# Reshaping a helical minibinder against a Paraburkholderia cupin domain

The starting design was a 63-residue minibinder of three helices, and it could not be placed with confidence anywhere on its target, a cupin domain from Paraburkholderia.

Target sequence: MIQMIDIGAVAGDTPEGYSNKVLTSVNDHDVHLSVMDAPFFWHFHPDSDETFFVVEGALTIEFEDGSIDLQAGQLLTVPAGTRHRTRPVGARSVNLTVEKKDATTVQCDAPPHRTARLD

Starting binder sequence: GLTDSQKMAKYFVAMKKILKKPLPDDEDKKIAKKLEEEILKASAKGDLEAVKKIFEEAKERFQ

Co-folded model of the target and the binder:
Amino acid sequence: MIQMIDIGAVAGDTPEGYSNKVLTSVNDHDVHLSVMDAPFFWHFHPDSDETFFVVEGALTIEFEDGSIDLQAGQLLTVPAGTRHRTRPVGARSVNLTVEKKDATTVQCDAPPHRTARLD
Amino acid sequence: GLTDSQKMAKYFVAMKKILKKPLPDDEDKKIAKKLEEEILKASAKGDLEAVKKIFEEAKERFQ
């Protein structure tokens, strides 16, 4: 059945900090709604790319060698195997993500920052 | 060159393809599941050498 999904309505019904749910599927990929008010843990997906699209608020995506801020209406794809962590820029972000069905999520430690500590 | 993280992801994907094949008995299924769990743990620790060893074990046993 063809059905419109009101992302704002779904996000508005989200009760707690981090929420991630499948909104819809496209072939062997899922479109997820991710609502967050705090940093997520460092992780990677060894078997799937992950596209982020910000719907509301702003999102920082942290990588081993830097970070990128996405504003509402901006999109970025994280390649498979890339360690990353997401966090809202302000109090809250509402994002879509797209990845393969049953993509593996592997939690990992924060990478050591590549900063010369004068050593 | 590929980063260690990219190499580990490639080893995981390659191992998953090897283990997709129908496995003939329950012992093989048990070992395959164990190898999948161990390669993910090694990947999470960033231990590329362990990831390689686990992949080679899967390849040698199942391919």

Every structure and effect on binding described here came from computation rather than experiment. Target residues are identified as such; all others are the binder's.

## Round 1: Ala9 to Phe, Val13 to Phe, Ser43 to Tyr

Aromatic rings replaced Ala9 and Val13 in helix 1 and Ser43 in helix 2, none of which had an identifiable partner. The variant was a poorer predicted binder and still lacked a reliable pose, so the start remained the working design.

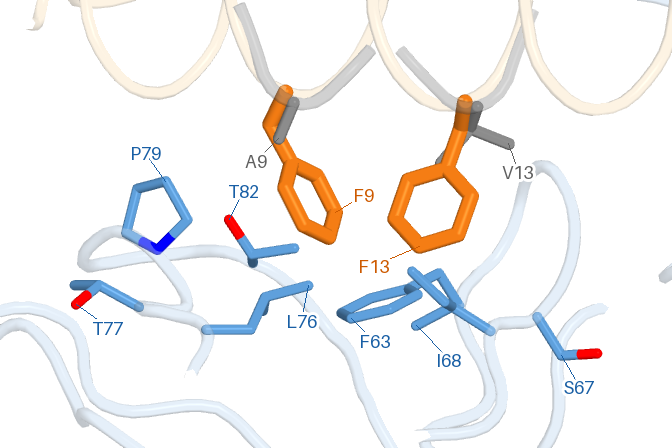
Val13 to Phe and Ala9 to Phe, with the old binder overlaid on the new pose, old side chains gray, new ones orange, and target residues including Phe63, Ile68 and Leu76 blue. In every panel, a dashed line is a polar contact in that particular model; only those that persist from model to model count as bonds in the text.

## Round 2: Met8 to Gln

Met8 in helix 1, also without known contacts, became a polar residue of similar length. The predicted effect was negative, and no dependable interface emerged to explain it.

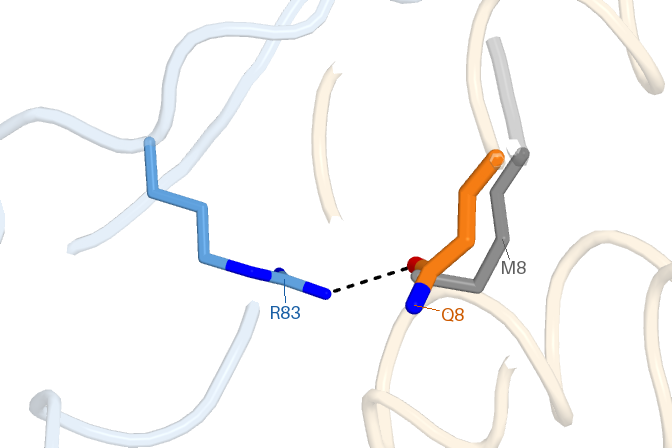
Met8 to Gln, with target Arg83.

## Round 3: Ser5 to Thr, Ala9 to Asp, Phe12 to His, Ala44 to Leu

Helix 1 gained a methyl group, a negative charge and a polar ring, while helix 2 gained hydrophobic bulk. The set was predicted to be damaging, and placement stayed uncertain.

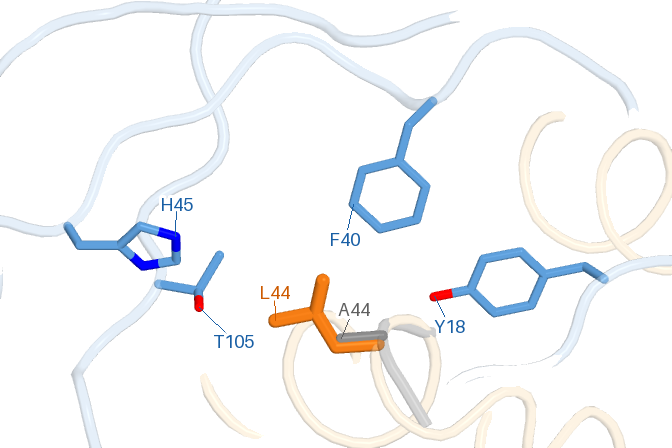
Ala44 to Leu, with the old binder overlaid on the new pose, near target Tyr18, Phe40 and His45.

## Round 4: Met8 to Ala, Ala9 to Val, Phe12 to Trp

These changes moved bulk along helix 1, from position 8 to positions 9 and 12. They gave a poorer predicted binder, again without a settled site.

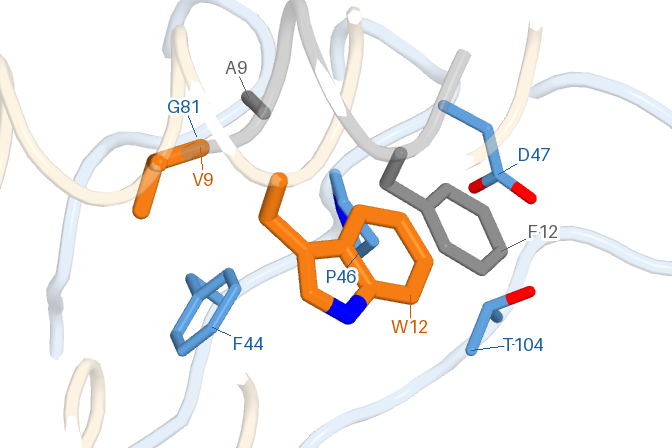
Phe12 to Trp and Ala9 to Val, with target Phe44, Pro46 and Asp47.

## Round 5: Leu40 to Met

In helix 2, branched Leu40 became a more flexible methionine. This was predicted to be damaging, though the pose was too uncertain to suggest why.

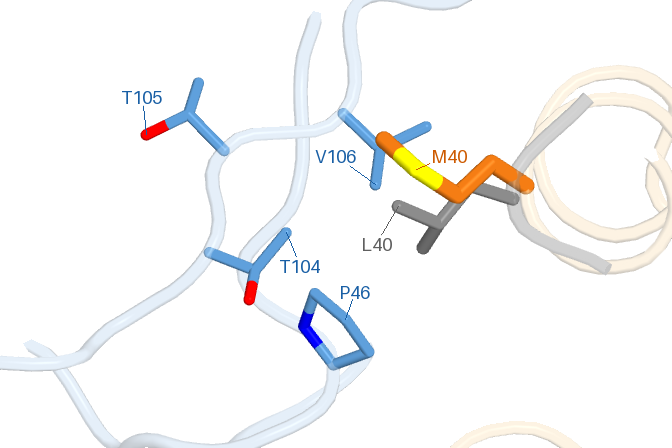
Leu40 to Met, near target Pro46, Thr104 and Val106.

## Round 6: Ser5 to Gln, Met8 to Ile, Leu40 to Phe, Ala44 to Leu

Helix 1 received an amide and a branched side chain, and helix 2 received larger hydrophobic groups. The predicted effect was negative, with no trustworthy pose, and the starting sequence was kept.

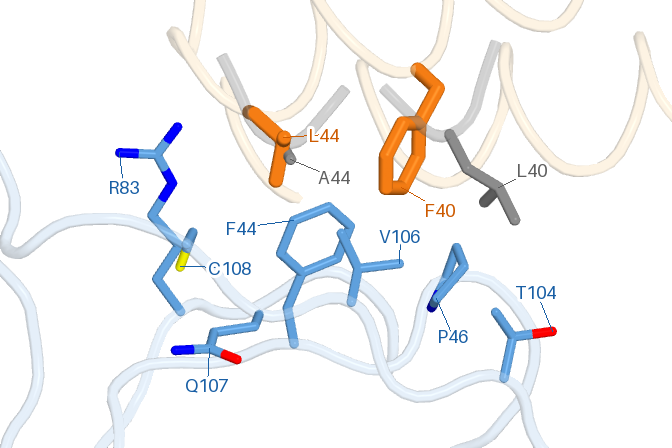
Ala44 to Leu and Leu40 to Phe, with target Phe44, Pro46 and Val106.

## Round 7: Phe12 to Tyr

Phe12 in helix 1, which had no defined partner, gained a ring hydroxyl. This was predicted to be highly advantageous, and the variant became the working design.

The binder now docked against target loops, with Tyr12 resting on target Pro46 and Asp47 and hydrogen-bonding to target Thr104. Aromatic rings pack well against proline, and the hydroxyl probably added a directional bond that favored one orientation.

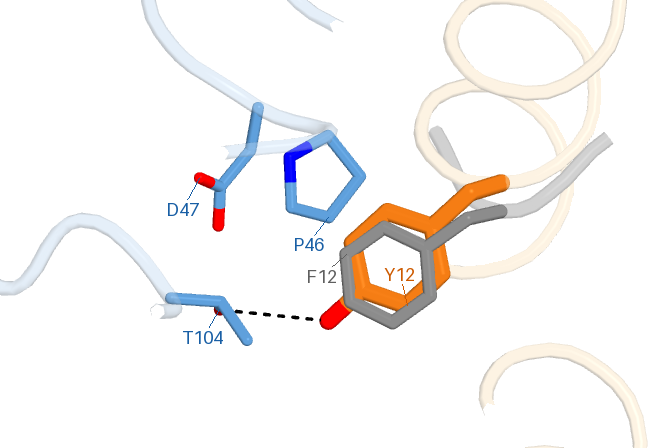
Phe12 to Tyr, with target Pro46, Asp47 and Thr104.

## Round 8: Leu2 to Glu, Ser5 to Thr, Ala9 to Ser, Glu60 to Lys

In helix 1, Ser5 had touched target Arg83, and Ala9 had lain against target Pro46 and Ala80. Leu2 in the opening loop and Glu60 in helix 3 had no persistent contacts. The variant was a better predicted binder, and all four changes were carried forward.

Thr5 now met target Phe44 and Gly81, while Ser9 kept only target Pro46; Glu2 and Lys60 stayed off the interface. Tyr12 and Leu40 gained packing against target Thr104, although Ser43 lost its packing against target Phe44 and its backbone hydrogen bond to target Arg83. Threonine's methyl group may have suited the target's aromatic ring, but its contribution was not isolated.

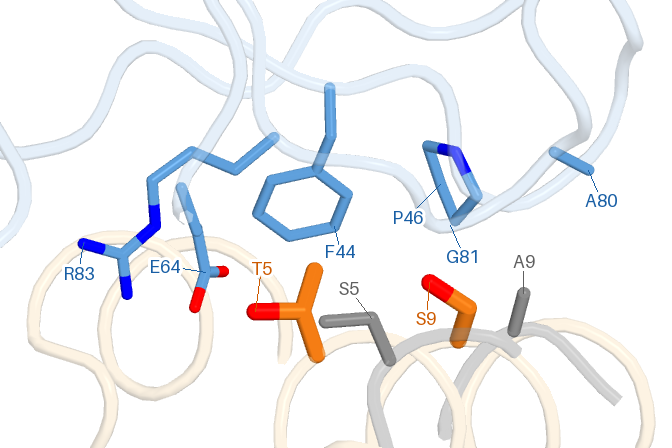
Ser5 to Thr and Ala9 to Ser, with target Phe44, Pro46, Gly81 and Arg83.

## Round 9: Ser43 to Ile, Lys45 to Asp, Ala58 to Val

Ser43 had only grazed target Phe44 and Val106, while Lys45 in helix 2 and Ala58 in helix 3 had no lasting partner. The predicted effect was strongly negative. Ile43 packed against target Phe44, and the other two made no steady contact, which left the loss unexplained.

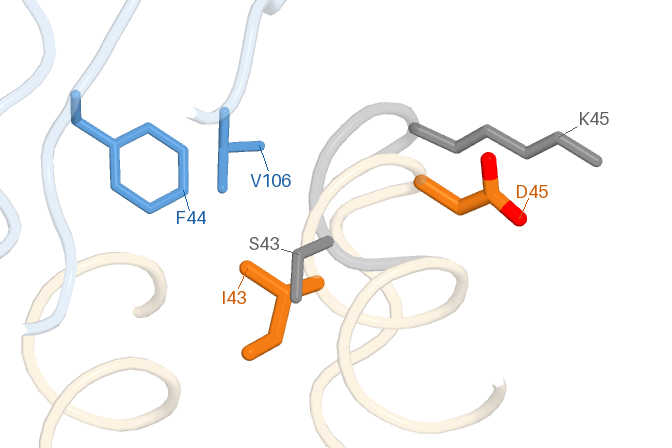
Ser43 to Ile and Lys45 to Asp, with target Phe44 and Val106.

## Round 10: Met8 to Gly, Ser43 to Ile, Lys45 to Asp

The same helix 2 changes returned, now with removal of the Met8 side chain, which had not engaged the target. This combination was predicted to be advantageous and became the working design.

Ile43 lay against target Phe44 and made a backbone hydrogen bond to target Arg83, which Asp45 brushed. Gly8 found no partner. Gln6 gained packing and a backbone-to-backbone hydrogen bond with target Gly81, plus a hydrogen bond to target Thr82, while Tyr12 and Leu40 lost their packing against target Thr104.

Only positions 8 and 58 distinguished this variant from the previous one. Glycine may have let helix 1 settle differently, Val58 may have strained the bundle, or both.

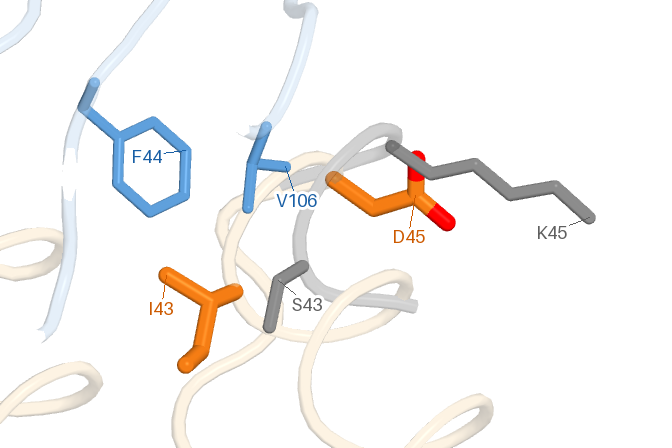
Ser43 to Ile and Lys45 to Asp, beside target Phe44 and Val106.

## Round 11: Asp28 to Ala

Asp28 in helix 2, with no regular target contact, lost its charge. The change was predicted to be tolerated, making essentially no difference, and was not kept. Alanine also stayed clear of the target, which probably explains the indifference.

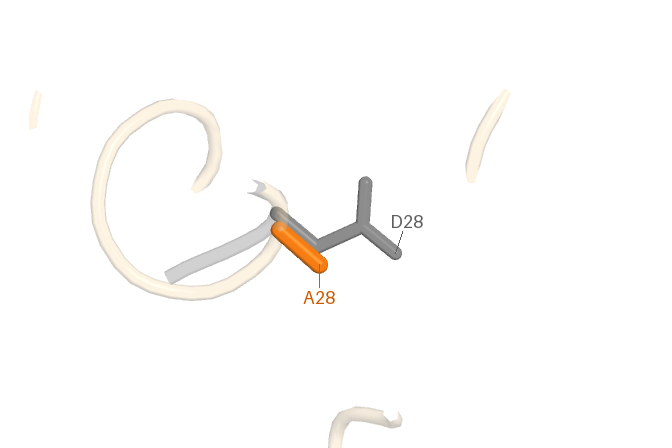
Asp28 to Ala, with no target residue near enough to draw.

## Round 12: Thr5 to Val, Tyr12 to Phe, Ala44 to Glu, Asp45 to Lys

Thr5 and Tyr12, which had hydrogen-bonded to target Arg83 and Thr104 respectively, both lost their hydroxyls. Ala44 had made a backbone hydrogen bond to target Arg83, and Asp45 had skimmed that residue. The result was a poorer predicted binder.

Val5 and Phe12 still packed against the target but without those hydrogen bonds, and the backbone bonds of Gln6 and Ile43 disappeared. Lys45 remained marginal. Glu44 kept its backbone bond and reached target Phe44, Val106 and Cys108, but sat near the negative charge of target Asp109. Lost hydrogen bonds and repulsion could both have contributed.

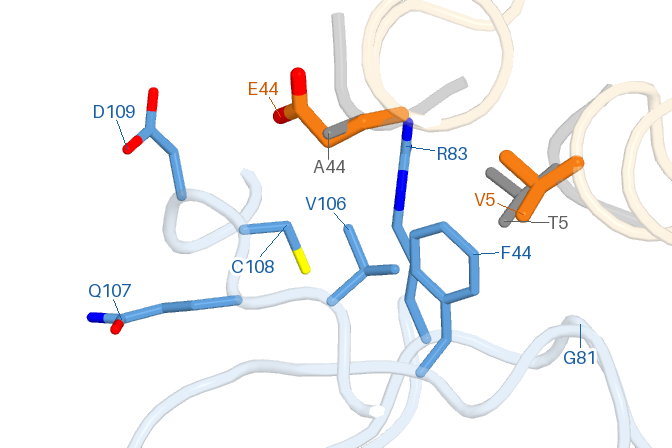
Ala44 to Glu and Thr5 to Val, with target Phe44, Arg83 and Asp109.

## Round 13: Thr3 to Asp, Thr5 to Gln, Leu40 to Trp

Thr3, in the opening loop, had lightly touched target Glu64 and Gly81. Thr5 had nestled among target Phe44, Gly81 and Arg83, and Leu40 had rested on target Val106. The changes were predicted to be severely damaging, and the binder lost its defined pose. Crowding at positions 5 or 40 was plausible, as was repulsion between Asp3 and target Glu64.

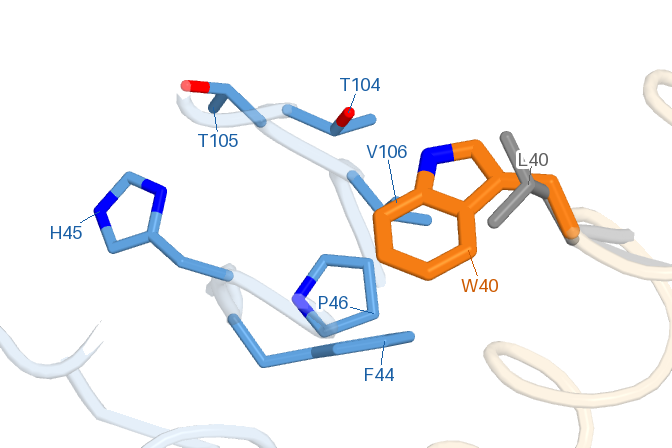
Leu40 to Trp, with the variant overlaid on the earlier pose, near target Pro46, Thr104 and Val106.

## Round 14: Thr5 to Tyr, Val13 to Tyr, Leu40 to Ile, Ala44 to Ser

Large rings replaced Thr5, beside target Phe44, and Val13, which had contacted target Asp47. Subtler changes affected Leu40 and Ala44, the partners of target Val106 and Arg83. This was a far poorer predicted binder, with no reliable placement. The tyrosines may have been too large, though no single change could be blamed.

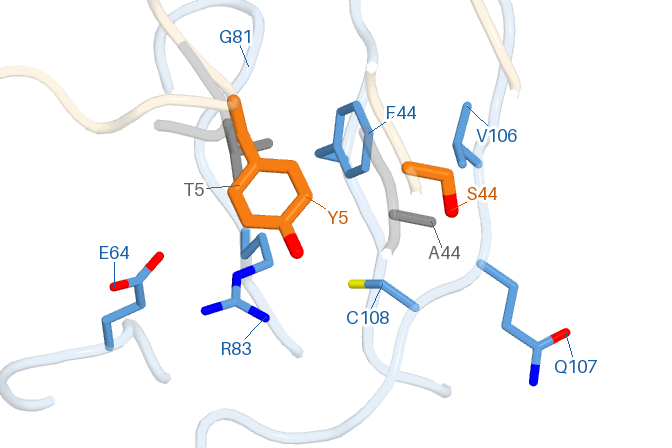
Thr5 to Tyr and Ala44 to Ser, with target Phe44, Gly81 and Arg83.

## Round 15: Thr3 to Ile, Val13 to Pro, Leu40 to Phe, Asp45 to Lys

Thr3 and Asp45 had made only glancing contacts, whereas Val13 and Leu40 had packed against target Asp47 and Val106. The predicted effect was sharply negative, and docking became uncertain. Proline lacks a backbone amide hydrogen and may have disrupted helix 1 next to Tyr12, although it was not tested alone.

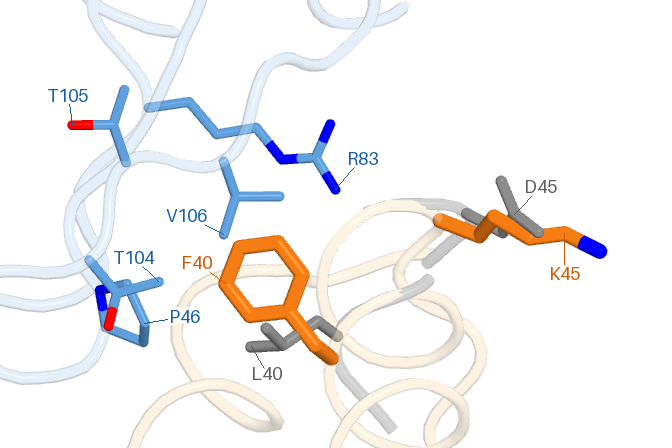
Leu40 to Phe and Asp45 to Lys, with the variant overlaid on the earlier pose, near target Arg83, Thr104 and Val106.

## Round 16: Ala44 to Leu

Ala44, whose contact was its backbone hydrogen bond to target Arg83, received a larger side chain. This alone was predicted to be damaging. Leu44 kept the bond and added packing against target Val106 and Cys108, so the contacts did not explain the loss. Perhaps the extra bulk kept helix 2 from seating as well.

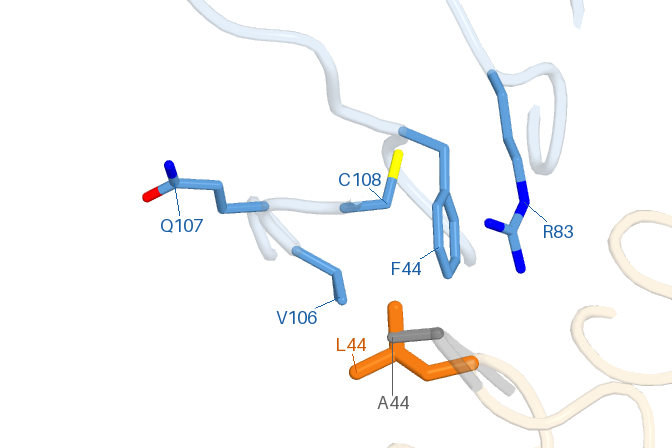
Ala44 to Leu, with target Arg83, Val106 and Cys108.

## Round 17: Ser9 to Val, Val13 to Ala, Leu40 to Tyr

Ser9, Val13 and Leu40 had lain against target Pro46, Asp47 and Val106 respectively. Replacing them gave a much poorer predicted binder that could no longer be placed confidently. Added bulk at positions 9 and 40, or reduced packing at 13, may have spoiled the fit.

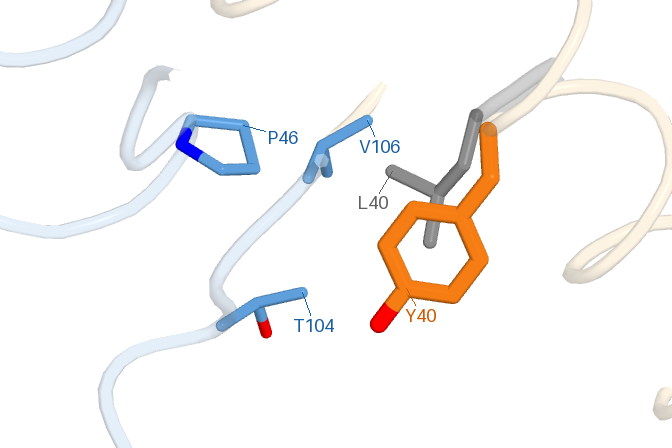
Leu40 to Tyr, with the variant overlaid on the earlier pose, near target Pro46, Thr104 and Val106.

## The resulting design and what the target wants

The best design came from round 10 and was a far better predicted binder than the start, with a confidently modelled interface. It carried Leu2 to Glu, Ser5 to Thr, Met8 to Gly, Ala9 to Ser, Phe12 to Tyr, Ser43 to Ile, Lys45 to Asp and Glu60 to Lys.

Final binder sequence: GETDTQKGSKYYVAMKKILKKPLPDDEDKKIAKKLEEEILKAIADGDLEAVKKIFEEAKKRFQ

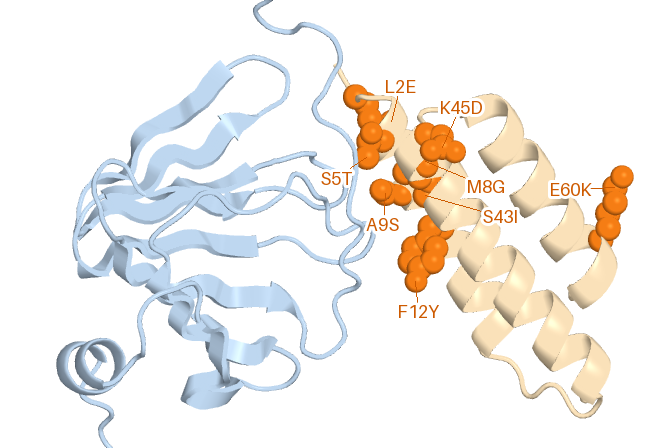
The whole final complex, with the target pale blue, the binder pale orange, and side chains that differ from the start as orange spheres.

The predictions favor a binder that meets the target's loops with closely fitted packing and hydrogen bonds. The clearest preference is tyrosine at position 12, with a ring for target Pro46 and Asp47 and a hydroxyl for target Thr104; this was the only gain traced to a single change. Elsewhere in helix 1, the favored design has a compact, polar Thr5 among target Phe44, Gly81 and Arg83, Gln6 bonding to target Gly81 and Thr82, a small Ser9 on target Pro46, and Val13 on target Asp47.

In helix 2, the predictions favor aliphatic side chains, with Leu40 on target Val106 and Ile43 on target Phe44, beside a small Ala44. The latter two also make backbone hydrogen bonds to target Arg83.

The predictions argue against enlarging position 44, even when that adds contacts, and every variant that replaced Leu40 fared worse. More tentatively, since these changes came in groups, they disfavor large residues at position 5, proline at 13, removing the hydroxyls at 5 and 12, and acidic groups near target Glu64 or Asp109.